The starting design is a 115-residue nanobody (VHH) that sits against the helices and connecting loops of a tetratricopeptide repeat protein from Helicobacter suis. All structures and outcomes here are predictions from a model, and none has been checked by experiment.

Target sequence: MLKNVLRVALVGVLCLGSIQAKEESDWYFSALKAYQNKNYQKALKRFKKAADAGSAKAYYFLGLMYENGWGVAKDDQQALEYYKEAVKGHENVEAYSRLGFMYANGKGVTKDYKKALEYLKKAASMGDAEAYAGLGEMYKRGEGVRKNLQKARAYYKKACRLGDKKACNIK

Starting nanobody: EVQLVESGGGLVQAGESLRLSCAASGSSSRFISIGWYRQPPGKQREGVAAILGGLYPEYAESVKGRFAISKANAKNTVYLQMNSLRPEDTAVYYCKVGTKDADYWGQGTQVTVSS

Predicted structure:
Amino acid sequence: MLKNVLRVALVGVLCLGSIQAKEESDWYFSALKAYQNKNYQKALKRFKKAADAGSAKAYYFLGLMYENGWGVAKDDQQALEYYKEAVKGHENVEAYSRLGFMYANGKGVTKDYKKALEYLKKAASMGDAEAYAGLGEMYKRGEGVRKNLQKARAYYKKACRLGDKKACNIK
Amino acid sequence: EVQLVESGGGLVQAGESLRLSCAASGSSSRFISIGWYRQPPGKQREGVAAILGGLYPEYAESVKGRFAISKANAKNTVYLQMNSLRPEDTAVYYCKVGTKDADYWGQGTQVTVSS
Repeated sequence: MLKNVLRVALVGVLCLGSIQAKEESDWYFSALKAYQNKNYQKALKRFKKAADAGSAKAYYFLGLMYENGWGVAKDDQQALEYYKEAVKGHENVEAYSRLGFMYANGKGVTKDYKKALEYLKKAASMGDAEAYAGLGEMYKRGEGVRKNLQKARAYYKKACRLGDKKACNIK
Repeated sequence: EVQLVESGGGLVQAGESLRLSCAASGSSSRFISIGWYRQPPGKQREGVAAILGGLYPEYAESVKGRFAISKANAKNTVYLQMNSLRPEDTAVYYCKVGTKDADYWGQGTQVTVSS
């Protein structure tokens, strides 16, 4: 009797997991279509549904929309919270980069150079040229690290080789 | 206003490859999308491939597995690698950039695939 109740509960959890995965996929792609068509109100609603169902990609788009004011007023604090959810999947290079710059500049959050370095290093390790340039700037200014112009120059050179043309002109 | 510089079109034989590039400039606003549409002879313009949110590629079904869109690490430049080209891919290819409120189109580049 008790073991049968536990079995039903486990099957119920698996059923809910399958329903949530389908809802995530349905809402995410529907939101993406609305986003492409500039139907931002509809996109926001559907991305929120997909995010509630566990979509890291939906969290990223919500962060992007709040940071840039697409369909909502700009809100850096809300954008930062969505980007934090987006990086839990560990594959979103742009979310890592945005978090790094937001912590470095106190955008939507109290400035925190240690967190900025952590996020920028993760984005840089994933090949993000702007993250390398951000690391270069932090070493140039001694932000969260001891000032080191040689290291700053090396980071700018990496950013340049990865396609950040502005970094190519930094001596 | 957004300015678009397209390159890479031309005449190739079926089975060959071609690479298009598009660089966008002139706007301080972040783009919602950048990519390509094409207009085959006598047909309406149709979507080919785009980078959404600066990160995620999307493809038309007819080009999946043959075409690859990629972003230069400079954020406003994209490439379209077109492999295993077919005569049906013959079209004027247009770069398109989407901002919050508007779409901007390149002048187009001709891609011709002969048998």

Numbering runs sequentially along each chain rather than by an antibody scheme. CDR1 lies against the target's Y35, L64 and W70, while CDR2 covers a largely hydrophobic patch that includes L32, Y60 and F61. CDR3 reaches K38, Y40 and W70, and the framework touches E94, D128, E130 and L162. Each step makes one nanobody mutation in the parent sequence, the best design up to that point, and is judged against it.

Step 1 is E58Q, in CDR2, where the glutamate rests against the target's L32. The mutation is predicted to be very harmful, and the nanobody can no longer be placed reliably. Glutamine keeps the shape but drops the charge, so the carboxylate may matter, although a contact with leucine does not explain why.

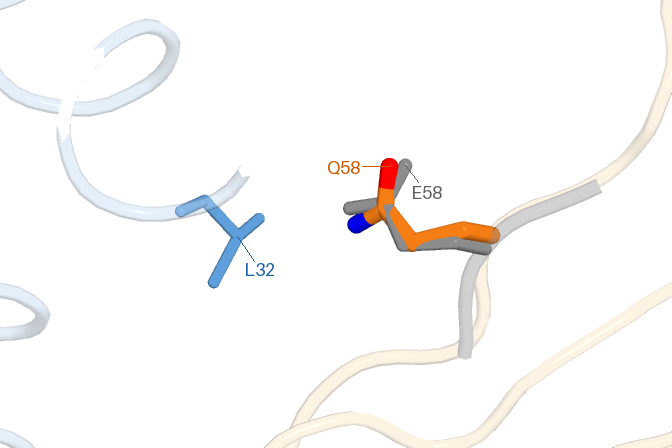
E58Q laid onto the parent's pose near target L32, with the old side chain gray, the new one orange and target residues blue. Throughout, dashed lines are the polar contacts of just the one model drawn; the text follows the consensus of the predictions, so the two can differ.

Step 2, G98T, adds a side chain to a CDR3 glycine that only grazes the target's K38. Strong harm is predicted, with no dependable binding pose. A β-branched residue may deny the loop a backbone shape that glycine allows.

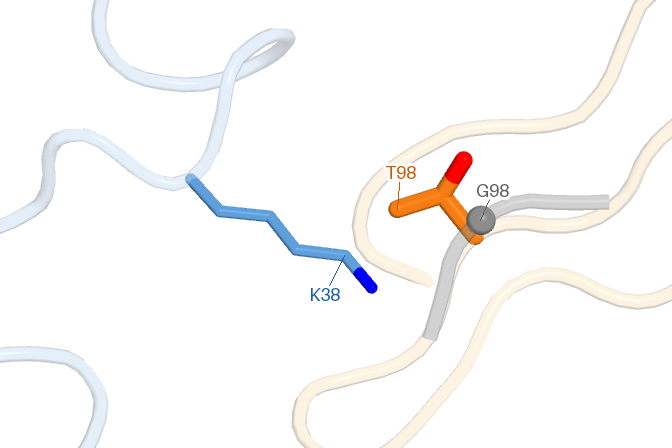
G98T beside target K38.

Step 3 is I32Y in CDR1. The isoleucine nestles against the target's Y35 and W70, and its backbone hydrogen-bonds to Y35. Tyrosine is predicted to be highly harmful, leaving the docking uncertain. Its ring is probably too large for a space already lined with aromatics.

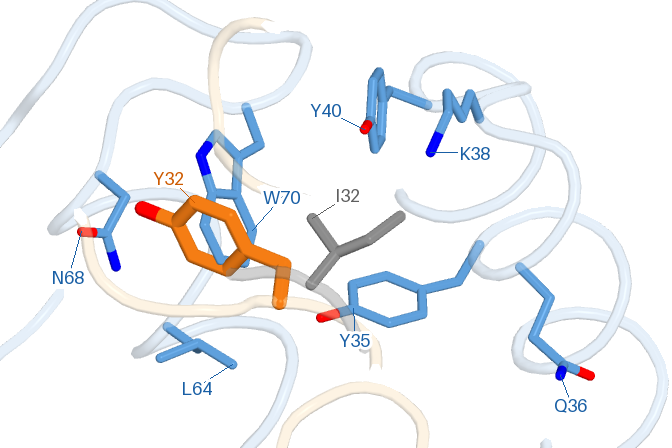
I32Y overlaid on the parent's pose, among target residues including Y35, Y40 and W70.

Step 4, D103Q, replaces the CDR3 aspartate that forms a salt bridge with the target's K38. This is predicted to do serious harm, and no trustworthy complex emerges. A neutral amide cannot pair charges with lysine, which is the likely cost.

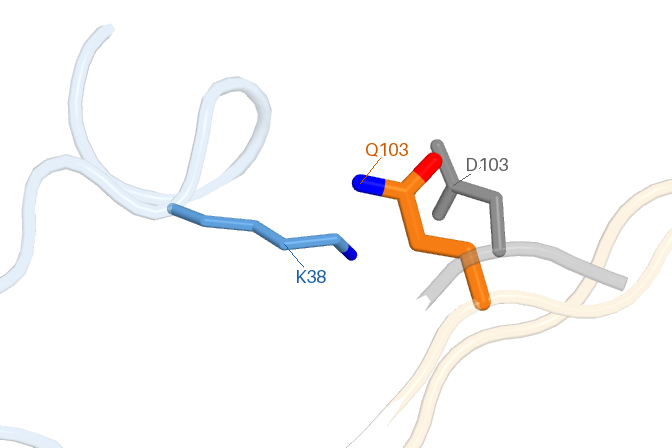
D103Q superimposed on the parent's pose, with target K38.

Step 5 is Y56F in CDR2. The tyrosine lies against the target's K57, Y60 and F61 and hydrogen-bonds to N92. The change is predicted to be harmful, though less drastically than the earlier ones, and the pose becomes unreliable. Phenylalanine retains the ring, which points to the missing hydroxyl and its likely bond to N92.

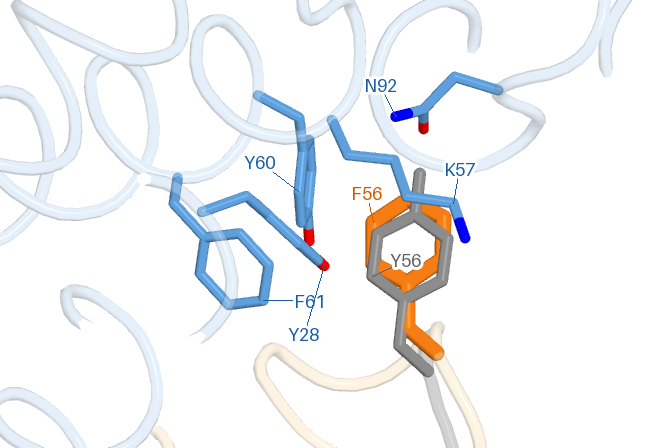
Y56F with target Y28, K57, Y60, F61 and N92.

Step 6, R30S, shortens a CDR1 arginine that stretches along the target's L64 and W70, close to the like-charged R98. The prediction is that serine is very harmful, with no settled placement on the target. Any relief from repulsion seems to be outweighed by losing the long side chain.

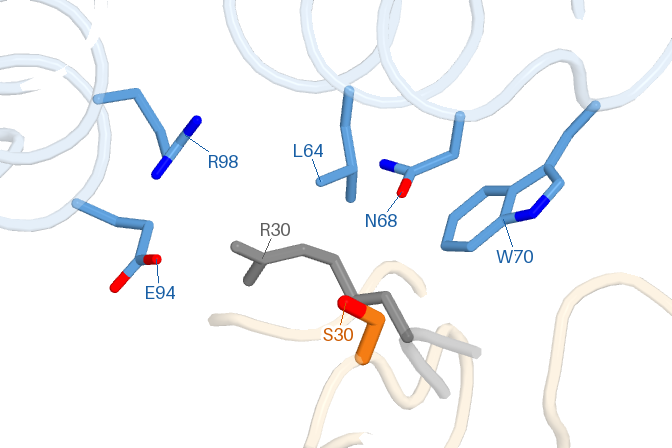
R30S laid onto the parent's pose, with target L64, N68, W70, E94 and R98.

Step 7 is D101K, a charge reversal at a CDR3 residue that just brushes the target's K38. It is predicted to be severely harmful, and the binding mode is left undefined. Such light contact explains little, though a new lysine might repel K38 or unsettle the loop.

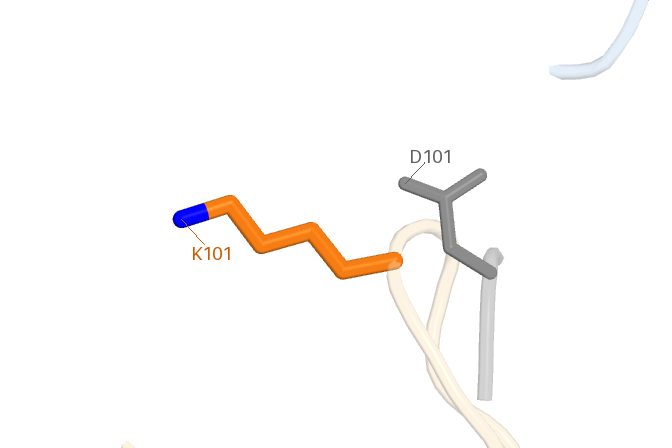
D101K overlaid on the parent's pose, with no target residue near enough to be drawn.

Step 8, G53A, adds a methyl group to the CDR2 glycine whose backbone hydrogen-bonds to the target's Y60. Small as it is, the mutation is predicted to be very harmful and gives no credible pose. The backbone may approach too closely to leave room for a side chain, or may need a conformation that favors glycine.

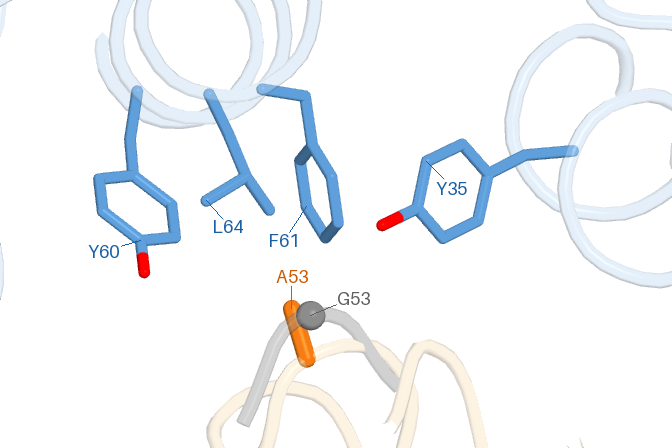
G53A with target Y35, Y60, F61 and L64.

Step 9 is R30G, removing the CDR1 side chain that lies along the target's L64 and W70 near R98. Heavy harm is predicted, and the nanobody's position is again uncertain. As with serine, the likely problem is that nothing remains to cover the leucine and tryptophan.

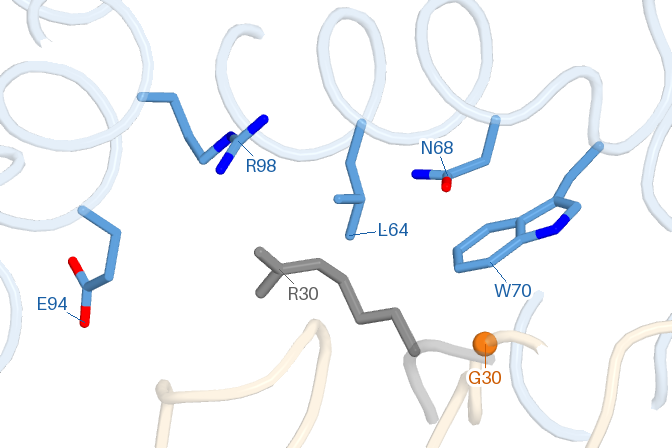
R30G with target L64, N68, W70, E94 and R98.

Step 10, L52W, enlarges the CDR2 leucine that fits against the target's L32, Q36 and F61. Tryptophan is predicted to be strongly harmful, yielding no reliable complex. Both residues are hydrophobic, so the bulk of the indole is the probable obstacle.

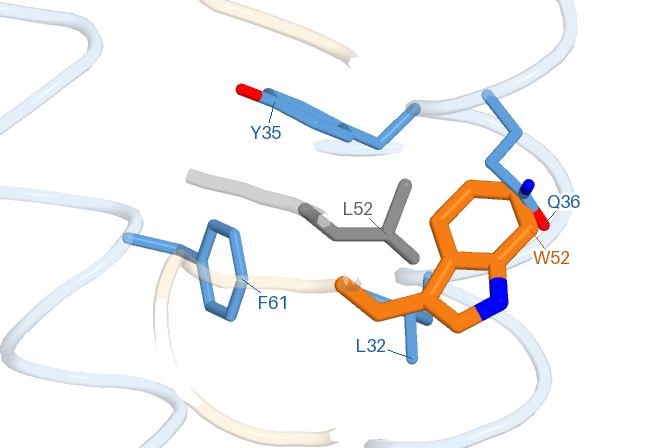
L52W superimposed on the parent's pose, with target L32, Y35, Q36 and F61.

Step 11 is T99L in CDR3, where the threonine's backbone hydrogen-bonds to the target's K38. The mutation is predicted to be helpful, and the variant becomes the parent sequence. L99 keeps the same backbone bond and adds no contact, so the interface does not explain the gain. Leucine may suit the loop's own conformation better.

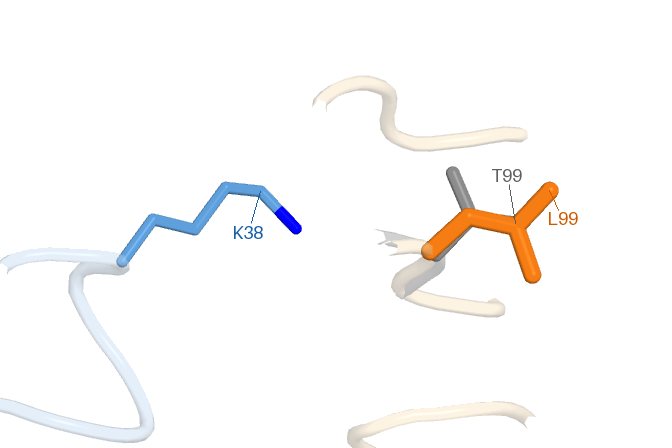
T99L beside target K38.

Step 12, L55I, rearranges the branching of a CDR2 side chain that leans on the target's Y60 and E94. Isoleucine is predicted to be helpful and is carried forward alongside T99L. I55 keeps both contacts and also touches N92, suggesting that its shape fills this spot more snugly at the same size.

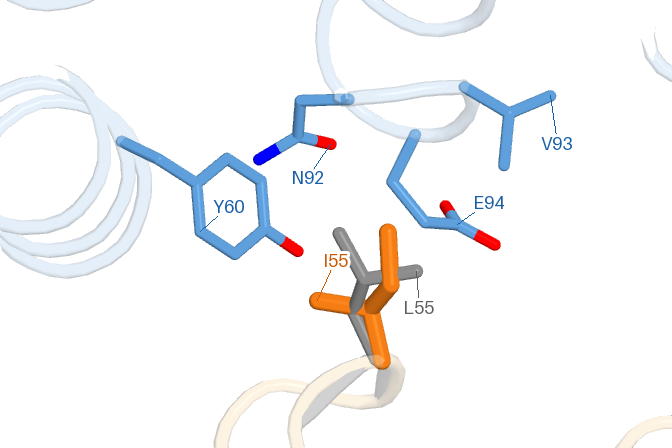
L55I with target Y60, N92, V93 and E94.

Step 13 is E58V, putting a hydrophobic residue at the CDR2 position that meets the target's L32. Valine is predicted to be highly harmful, and the docking loses definition. Neither glutamine nor valine substitutes for glutamate, so the shared loss of negative charge may be responsible, although no charged partner is evident on the target.

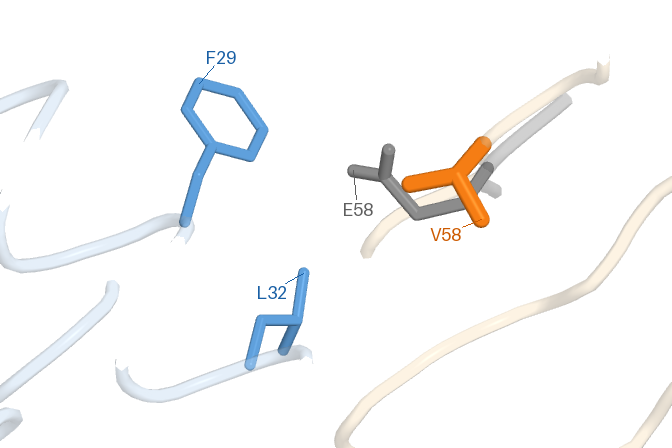
E58V laid onto the parent's pose, with target F29 and L32.

Step 14 is R30D. In the current parent sequence, this CDR1 arginine lies against the target's L64, N68 and W70 and forms a salt bridge with E94, still near R98. The reversal is predicted to be very harmful, with no dependable pose. Aspartate could in principle attract R98, but it may be repelled by E94, and like serine and glycine it probably lacks the reach to replace arginine's packing.

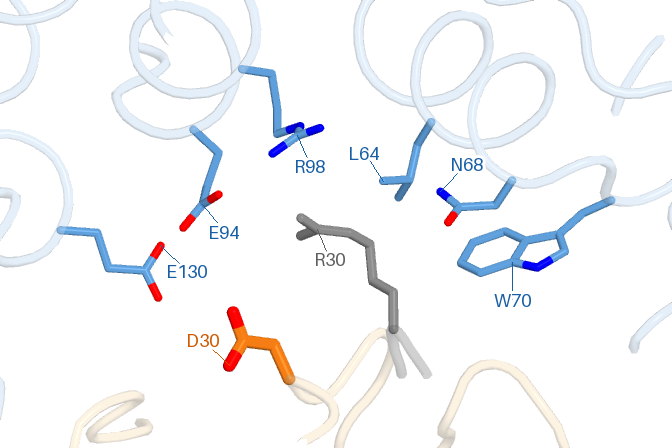
R30D overlaid on the parent's pose, with target residues including L64, W70, E94 and R98.

Step 15 is K100Y in CDR3. The lysine runs along the target's Y40 and W70, with a hydrogen bond from its backbone to Y40 and, in this parent sequence, one from its side chain to the G69 backbone. Major harm is predicted, and the complex cannot be modelled with assurance. A rigid ring probably cannot follow the same path past the aromatics to G69.

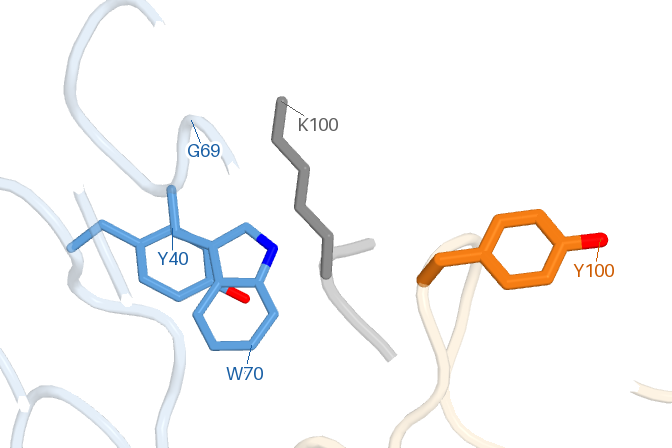
K100Y superimposed on the parent's pose, with target Y40, G69 and W70.

Step 16, K100V, puts a short, branched residue in place of the same lysine, which contacts the target's Y40, W70 and G69. This is also predicted to be very harmful, leaving the placement in doubt. Together with tyrosine, it suggests that hydrophobic surface is not enough and that the site favors a long, flexible chain ending in an amine.

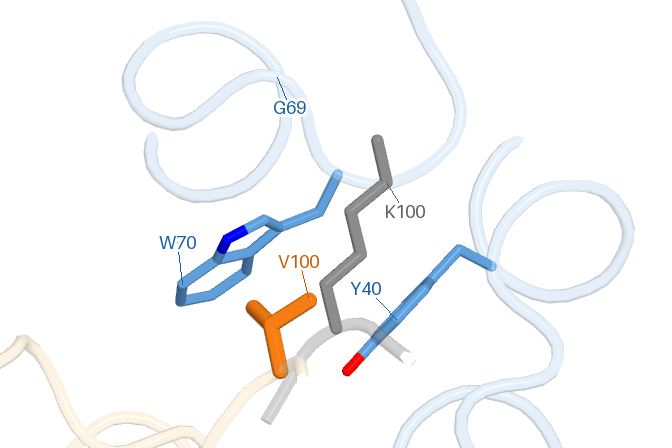
K100V with target Y40, G69 and W70.

Step 17 is I55T, at the CDR2 isoleucine that sits against the target's Y60, N92 and E94. Threonine is predicted to be severely harmful and produces no convincing pose. It shares isoleucine's β-branch but is smaller and more polar than either isoleucine or leucine, so nonpolar bulk appears to be what this position needs.

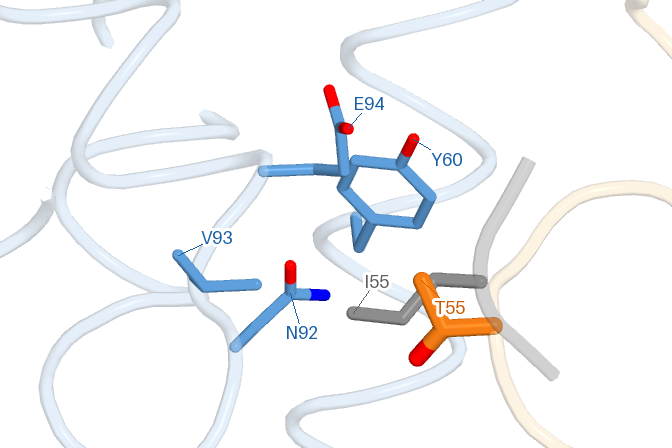
I55T laid onto the parent's pose, with target Y60, N92, V93 and E94.

The best design overall is L55I/T99L, which is predicted to be far better than the start and has a confidently modelled interface.

Final nanobody: EVQLVESGGGLVQAGESLRLSCAASGSSSRFISIGWYRQPPGKQREGVAAILGGIYPEYAESVKGRFAISKANAKNTVYLQMNSLRPEDTAVYYCKVGLKDADYWGQGTQVTVSS

Some unmutated nanobody residues also sit differently. Besides the added contacts of R30 and K100, the A102 backbone hydrogen-bonds to the target's K38. In the framework, K71 forms a salt bridge with the target's E94, K75 pairs with E130 instead of E94 and D128, and N73 still touches L162 but loses its hydrogen bond. These shifts cannot be assigned to either mutation alone.

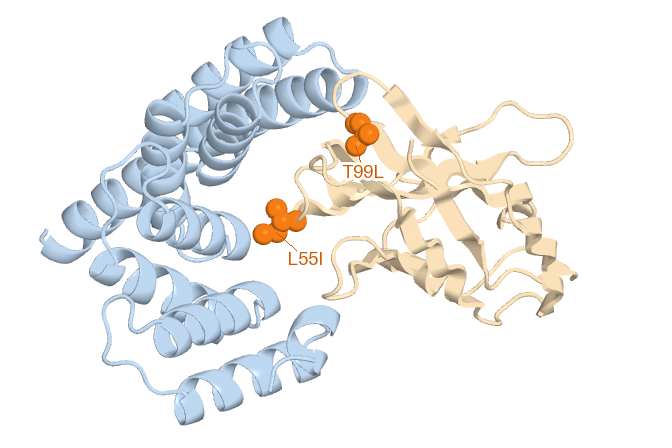
The final complex, with the target pale blue, the nanobody pale orange and the side chains changed by L55I/T99L as orange spheres.

For this target, the predictions favor medium-sized aliphatic residues against its aromatic surface: nanobody I32 at Y35 and W70, L52 at L32 and F61, and I55 at Y60 and N92. They favor glycine at nanobody position 53, next to Y60, and a tyrosine at 56 that can hydrogen-bond to N92. Around the target's W70, they favor the long, basic R30 and K100, which combine packing with polar contacts to E94 and G69, respectively. The target's K38 is best met by an acidic D103 and by CDR3 backbone hydrogen bonds. Nanobody E58, G98, L99 and D101 are also preferred, for reasons their contacts leave unclear.

The changes the predictions argue against are large aromatics at 32, 52 or 100, short side chains at 30 or 100, a small polar residue at 55, loss of the hydroxyl at 56, side chains added at 53 or 98, and removal of the negative charge at 58, 101 or 103.